User: The binder covers a stretch of β-sheet, with neighboring loops and a helix, on the Activator of Hsp90 ATPase homologue 1/2-like C-terminal domain-containing protein from Brevibacterium.

The target is: MTATISLGADIEHPVAAVWNAFADTGQRVRWGVPEGEEMVCDIDEFRPGGSIRARCGSPGALEFVSTGQYCALVTERHIVTTETLTRDDEILSTAIITWTLTATSTGTRVELVDQVVSFVGQGMIDGHRNGHDICLRQLGEFLNS

The starting 64-residue minibinder is: MSFADIDDVYEDRKNPENRHDYTLEERRRFVELLNKFAEERAKSGGITLEEIEELLKKAKEEVK

A model of the two together, with the target as the first chain:
């Protein structure tokens, strides 16, 4: 099952600050997973061709593994990653996620396009959509704090 | 990504009506093809849903 998810948010912070929230692993794990869930990045090589590996899920039971790579990075403009989600050695989904940052007169427009293939039905697509929606809100809140 | 939402769906997936047509080997091959393709297309402007579906088909054919 394949879907394209498109979401965006206006963040009242300079593009450099928004970029750093993606580039700094310590920042990304604070906003980049819904509140009440946890993400631990084991590998985060923030450069073109760099590897990504994270364990994710409920605190104390990080049963999901996300793996991928940075396919493109254009400073303060563009991030393209792949993301494959696994649980118990089963591949559940794989996606290409494109983030675009645009400086605006009041801050930064953040847009994402997630092109996801689910091997486990519509609920995975819904999980991608809902998670992105929550995390875009959390990004703004994180930067305000 | 909402892992709580995915976790609920994953448990419901054990229901035979939610099973899917791709083996683990086919999924692994698709991931390899997608990663290579995404790297090439990121340099030149992105990937379409049609291209993703073609890679799925290719992966399934290659692991027969």
């Amino acid at each position: 099952m394949t879907a394209t998810i498109s979401l965006g948010a206006d963040i009242e912070h300079p593009v450099a600050a928004v970029w750093n929230a993606f580039a700094d692993t310590g920042q990304r794990v604070r906003w980049g997973v819904p509140e009440g869930e946890e993400m631990v990045c084991d590998i985060d090589e923030f450069r073109p061709g760099g590897s990504i590996r994270a364990r994710c899920g409920s605190p104390g039971a990080l049963e999901f593994v996300s793996t991928g790579q940075y396919c493109a990075l254009v400073t303060e403009r563009h991030i393209v990653t792949t993301e494959t989600l696994t649980r118990d050695d089963e591949i559940l989904s794989t996606a290409i996620i494109t983030w675009t940052l645009t400086a605006t007169s009041t801050g930064t427009r953040v847009e994402l396009v997630d092109q996801v293939v689910s091997f486990v039905g519509q609920g995975m697509i819904d999980g991608h959509r809902n998670g992105h929606d929550i995390c875009l809100r959390q990004l703004g809140e994180f930067l305000n704090s | 990504m909402s892992f709580a939402d995915i976790d609920d769906v994953y448990e419901d997936r054990k229901n035979p009506e939610n099973r899917h047509d791709y083996t683990l080997e086919e999924r692994r091959r698709f991931v390899e093809l997608l990663n290579k393709f995404a790297e090439e297309r990121a340099k030149s402007g992105g990937i379409t849903l049609e291209e993703i579906e073609e890679l799925l088909k290719k992966a399934k054919e290659e692991v027969k």

How are its variants judged?

Advisor: Each candidate mutates the working design, the best binder so far, and is compared with it. All structures and binding outcomes here come from computation rather than experiment.

User: What about V9I with R27F? Val9 only grazes the target, while Arg27 forms a salt bridge with target Glu90, hydrogen-bonds to Ile91's backbone and rests against Phe119.

Advisor: This candidate ranks far worse. No reliable pose emerges, so the cause is uncertain, though phenylalanine cannot supply arginine's polar bonds.

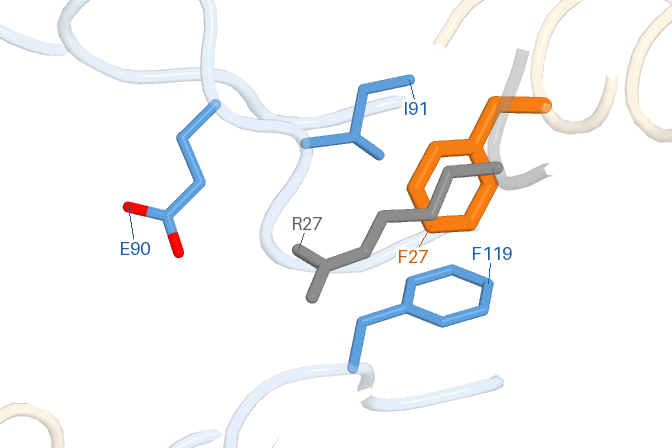
R27F beside target Glu90, Ile91 and Phe119, with the old side chain gray, the new one orange and target residues blue. In every panel, a dashed line is a polar contact in that particular model; the text follows the consensus of the predictions, so the two can differ.

User: And H20L with N35D? His20, in a loop, touches target Phe119 and Val120; Asn35, in helix 2, hydrogen-bonds to target Gln69 and Thr82.

Advisor: The ranking is about the same, so neither is kept. Leu20 makes a backbone hydrogen bond with target Phe119, while Asp35 keeps Thr82 but loses Gln69. Gain and loss may cancel.

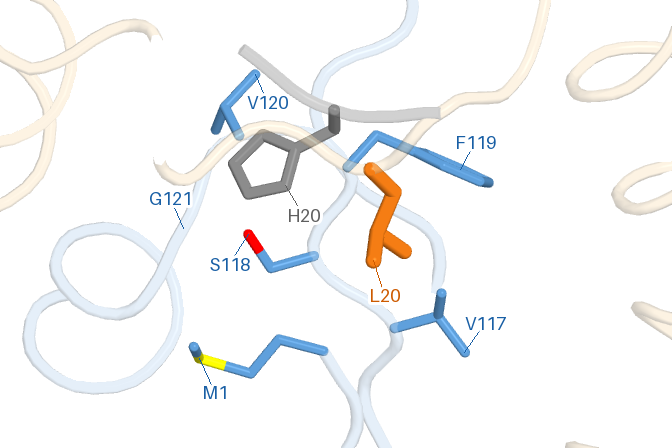
H20L near target Met1, Ser118, Phe119 and Val120.

User: How about R13T with A38Y? Arg13, in helix 1, pairs with target Glu90 and touches Val120; Ala38 meets target Ile96.

Advisor: Predicted binding is essentially unchanged, and the starting design stays. Thr13 trades its partners for target Arg87 and Leu92, while Tyr38 adds target Cys71 and Val80. The extra packing may only offset what is lost.

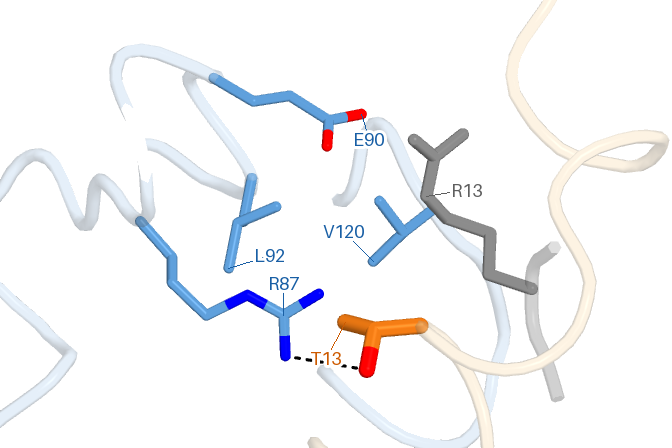
R13T among target Arg87, Glu90, Leu92 and Val120.

User: What of D12S with H20L? Asp12, in helix 1, has no stable partner, and His20 lies against target Phe119 and Val120.

Advisor: The pair ranks better and enters the working design. Ser12 hydrogen-bonds to the target backbone at Val120, Gly123 and Met124, while Leu20 makes no lasting contact. A small hydroxyl probably suits this backbone better than a carboxylate, though neither mutation is tested alone.

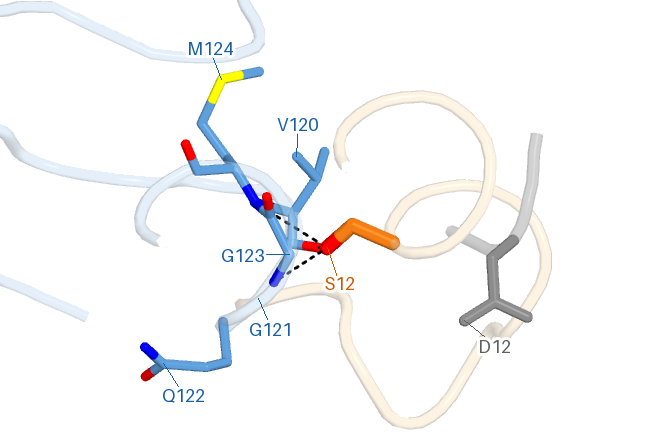
D12S by target Val120, Gly123 and Met124, with the old binder laid onto the new pose.

User: And F3E with D8S? Loop residue Phe3 sits among target Val33, Met39, Cys56, Phe64 and Leu85; Asp8 hydrogen-bonds to target Asn130.

Advisor: This candidate is predicted to bind more weakly. The pose shifts, Glu3 bonds to target Ser58 but approaches negatively charged Glu63, and Ser8 has no steady partner. Abandoning the hydrophobic cluster is a plausible cost, though both mutations may contribute.

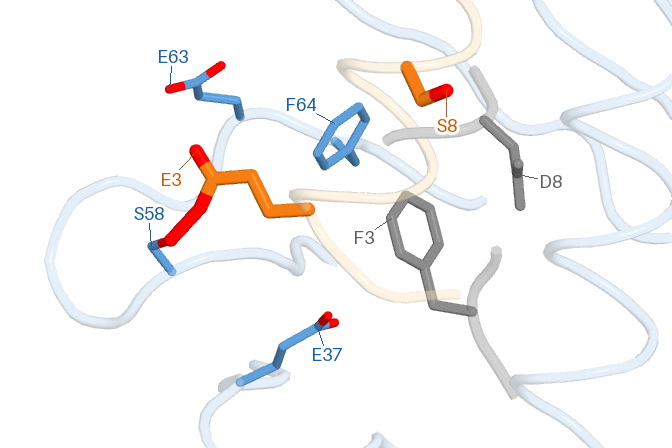
F3E and D8S with target Glu37, Ser58, Glu63 and Phe64, the old binder overlaid on the new pose.

User: What about I6L with I47L? Ile6, in helix 1, touches target Glu37, Gly57, Ser58 and Phe64; loop residue Ile47 contacts target Ile96 and Gln115.

Advisor: Together they are computed to be unfavorable. Leu6 loses target Ser58, while Leu47 keeps its partners. Hydrophobicity hardly changes, so side-chain shape probably matters at one or both sites.

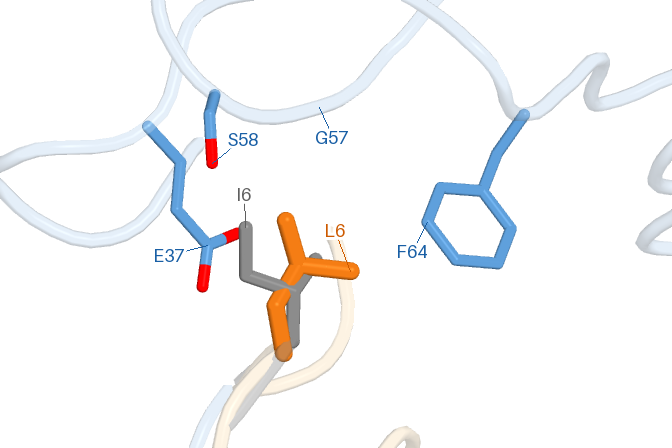
I6L against target Glu37, Gly57, Ser58 and Phe64.

User: And V31I alone? Val31, in helix 2, rests on target Thr84, Ile91 and Thr94.

Advisor: It ranks worse. Ile31 touches the same residues, so the contacts offer no explanation; perhaps the extra methyl group crowds the sheet.

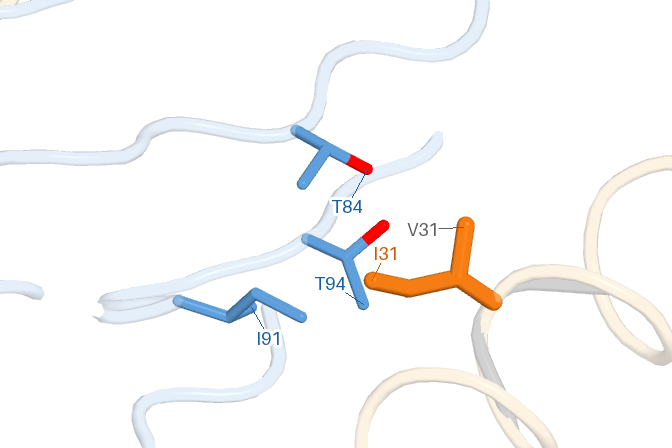
V31I over target Thr84, Ile91 and Thr94.

User: How does Y10I with R27F fare? Tyr10 hydrogen-bonds to target Glu63 and leans on Phe64; Arg27 holds target Glu90, Ile91 and Phe119.

Advisor: Predicted binding is far weaker, with no dependable pose. Both candidates containing R27F fall sharply, which casts suspicion on it, but each carries another mutation.

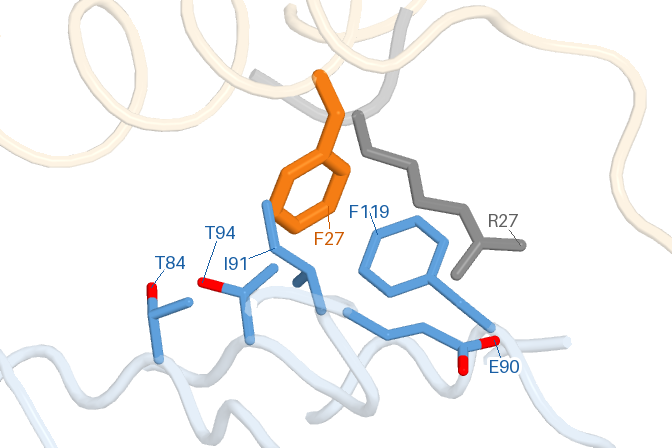
R27F with target Thr84, Glu90, Ile91, Thr94 and Phe119.

User: What about D8T with N18I? Asp8, in helix 1, contacts target Asp126, Gly127 and Asn130; loop residue Asn18 touches target Val120 and Gly121.

Advisor: The combination ranks worse. Thr8 keeps its contacts, but Ile18 loses target Gly121, and binder Ser12 loses its bond to target Val120. A poorer fit around that target loop may be responsible.

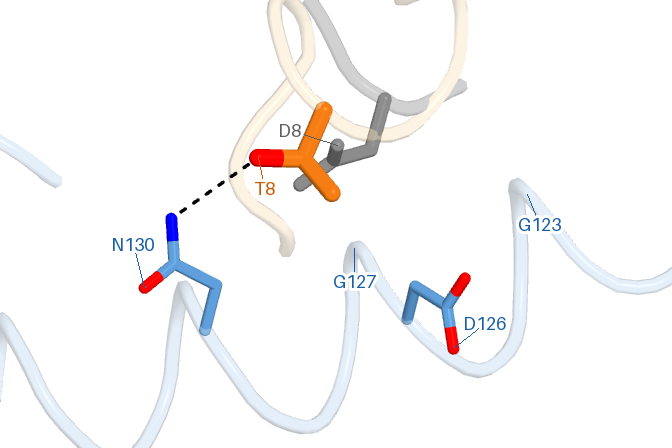
D8T near target Asp126, Gly127 and Asn130.

User: And D5T with R13H? Asp5, just before helix 1, lies near target Glu37. Arg13 pairs with target Glu90 and touches Arg87, Leu92 and Val120.

Advisor: This candidate is predicted to bind far more tightly and becomes the working design. Thr5 meets target Pro34 and Asn130, retaining a backbone bond to Gly127, while His13 touches only target Leu92. Each mutation removes a close approach of like charges, which may outweigh the lost salt bridge.

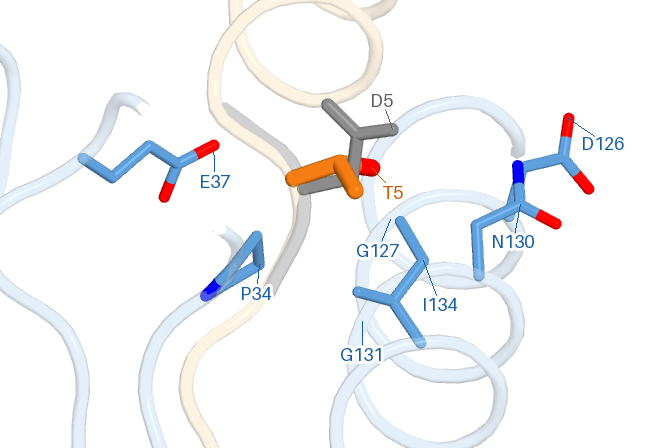
D5T among target Pro34, Glu37, Gly127 and Asn130.

User: What does the reversal T5D do, given Thr5's contacts with target Pro34, Gly127 and Asn130?

Advisor: It ranks worse, so Thr5 stays. Asp5 loses target Pro34 and again sits near Glu37. This isolates a contribution from threonine, probably through packing and avoided repulsion.

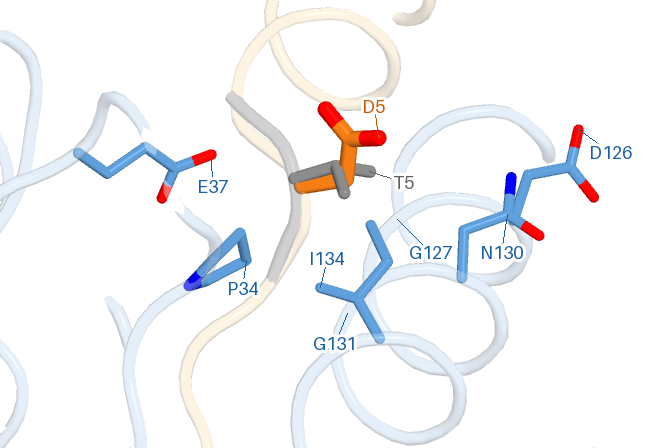
T5D among target Pro34, Glu37, Gly127 and Asn130.

User: How about R27K with N35H? Arg27 bridges to target Glu90, and Asn35 bonds to target Gln69 and Thr82.

Advisor: The pair is computed to be unfavorable. Lys27 holds target Ile91 and Phe119 but misses Glu90, and His35 loses target Thr82. Positive charge alone may not replace arginine's reach, although the two effects cannot be separated.

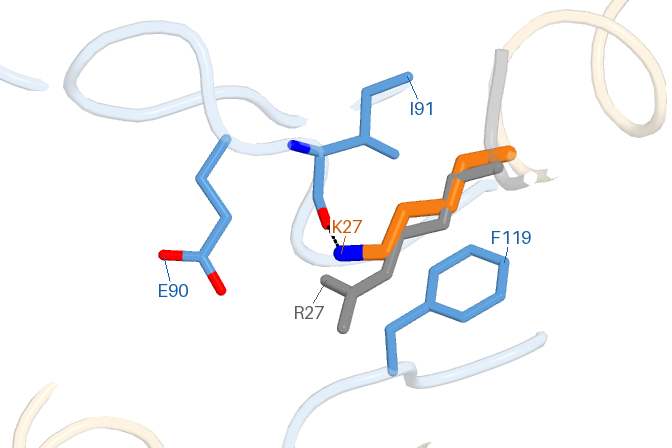
R27K beside target Glu90, Ile91 and Phe119.

User: And I6Q with Y22W? Ile6 lies against target Phe64 and the Gly57–Ser58 stretch; Tyr22, in the loop before helix 2, touches target Phe119.

Advisor: This one ranks far worse. Gln6 gains hydrogen bonds to target Ser58 but leaves Phe64, while Trp22 still meets target Phe119. Lost hydrophobic packing, the larger ring or both could be responsible.

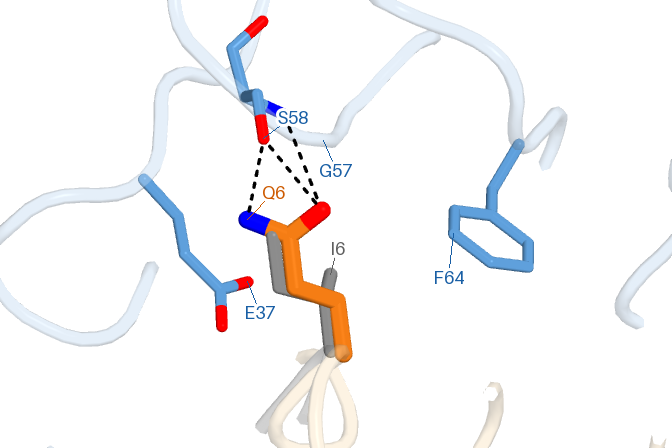
I6Q against target Glu37, Gly57, Ser58 and Phe64.

User: What about Y22R alone, at that same contact with target Phe119?

Advisor: Far weaker binding is predicted. Arg22 still touches target Phe119, and distant binder Met1 leaves target Phe22 and Trp99. The local contacts do not explain so large a drop.

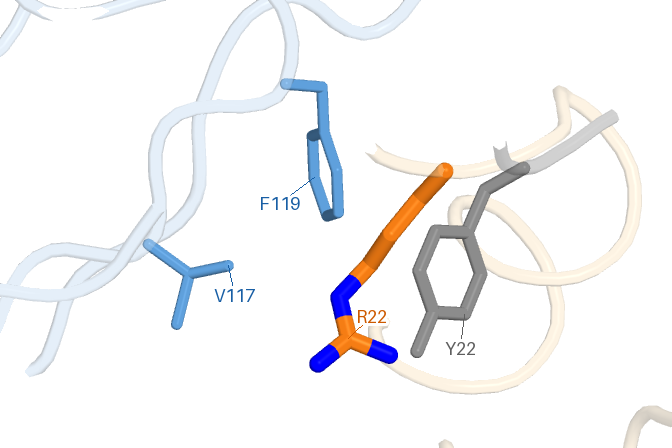
Y22R near target Val117 and Phe119.

User: And L24S? Leu24, early in helix 2, covers target Ile91.

Advisor: The mutation ranks worse. Ser24 has no persistent contact, probably because it is too short and polar to cover that hydrophobic side chain.

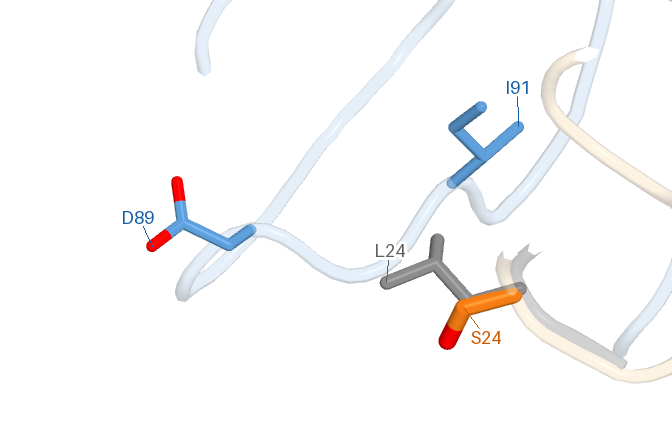
L24S near target Asp89 and Ile91.

User: What happens with H13I? His13 touches only target Leu92.

Advisor: It is predicted to bind far more tightly and joins the working design. Ile13 contacts target Phe64, Arg87, Leu92 and Val120. A branched, uncharged side chain apparently fills this largely hydrophobic site better than histidine, without arginine's repulsion from target Arg87.

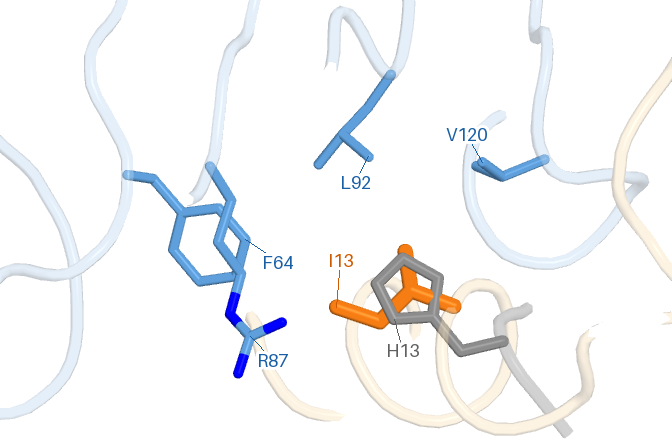
H13I among target Phe64, Arg87, Leu92 and Val120.

User: And Y22W by itself, replacing the tyrosine against target Phe119?

Advisor: It is computed to be strongly unfavorable. Trp22 keeps that contact, but binder Phe30 loses target Phe119, and binder Asn18 loses target Val120. Since arginine also fares badly, tyrosine's particular size and shape may matter.

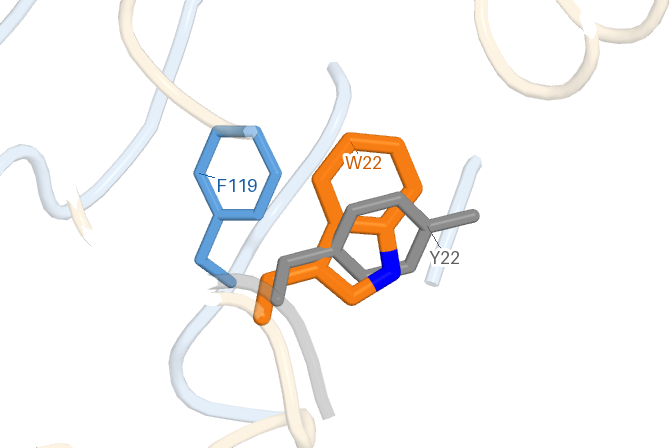
Y22W beside target Phe119.

User: How about N18F? Asn18 touches target Val120 and shares a backbone hydrogen bond with Gly121.

Advisor: The candidate ranks far worse. Phe18 touches both residues but loses the bond. Asparagine may support a loop shape that bulky hydrophobic residues disfavor, consistent with the candidate containing N18I.

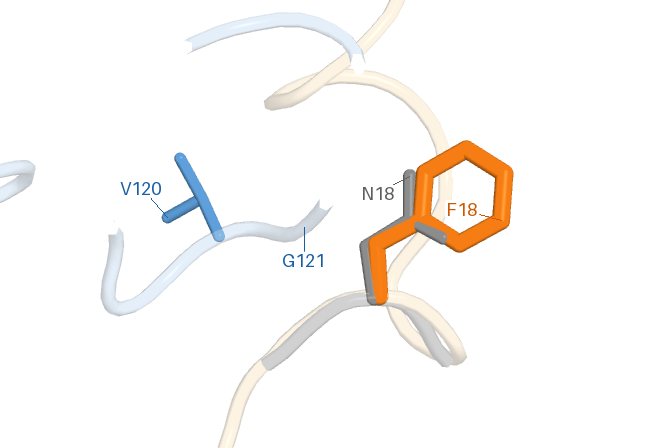
N18F beside target Val120 and Gly121.

User: Which design ranks best overall?

Advisor: The one carrying D5T, D12S, R13I and H20L relative to the start. It ranks far better than the starting design, with a confidently predicted interface.

Its sequence is: MSFATIDDVYESIKNPENRLDYTLEERRRFVELLNKFAEERAKSGGITLEEIEELLKKAKEEVK

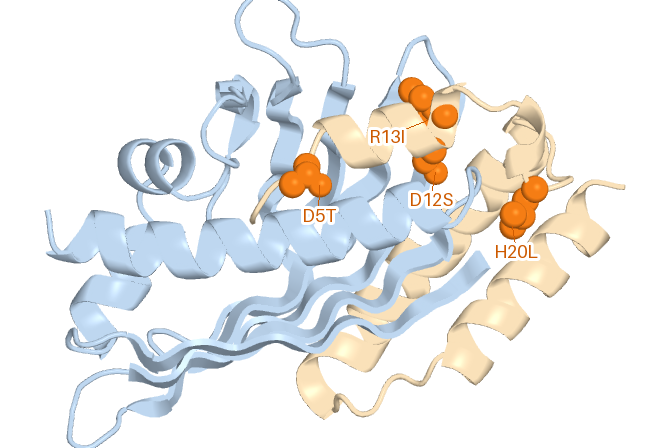
The final complex, with the target pale blue, the binder pale orange and side chains that differ from the start as orange spheres.

User: What does this target want from a binder?

Advisor: The predictions favor hydrophobic binder residues around target Phe64: Phe3, Ile6 and, most clearly, Ile13. Nearby they favor small, neutral, polar side chains, with Thr5 against target Pro34 and probably Ser12 bonding to the backbone around target Gly123.

Along the sheet, they favor keeping binder Leu24 and Val31 on target Ile91, binder Tyr22 and Phe30 on target Phe119, and binder Arg27 paired with target Glu90. Asparagine appears to suit binder position 18, beside target Gly121.

They disfavor negative charge near target Glu37, polar replacements at hydrophobic contacts, and extra bulk at binder positions 18, 22 and 31. Even a conservative mutation that keeps its contacts can weaken predicted binding.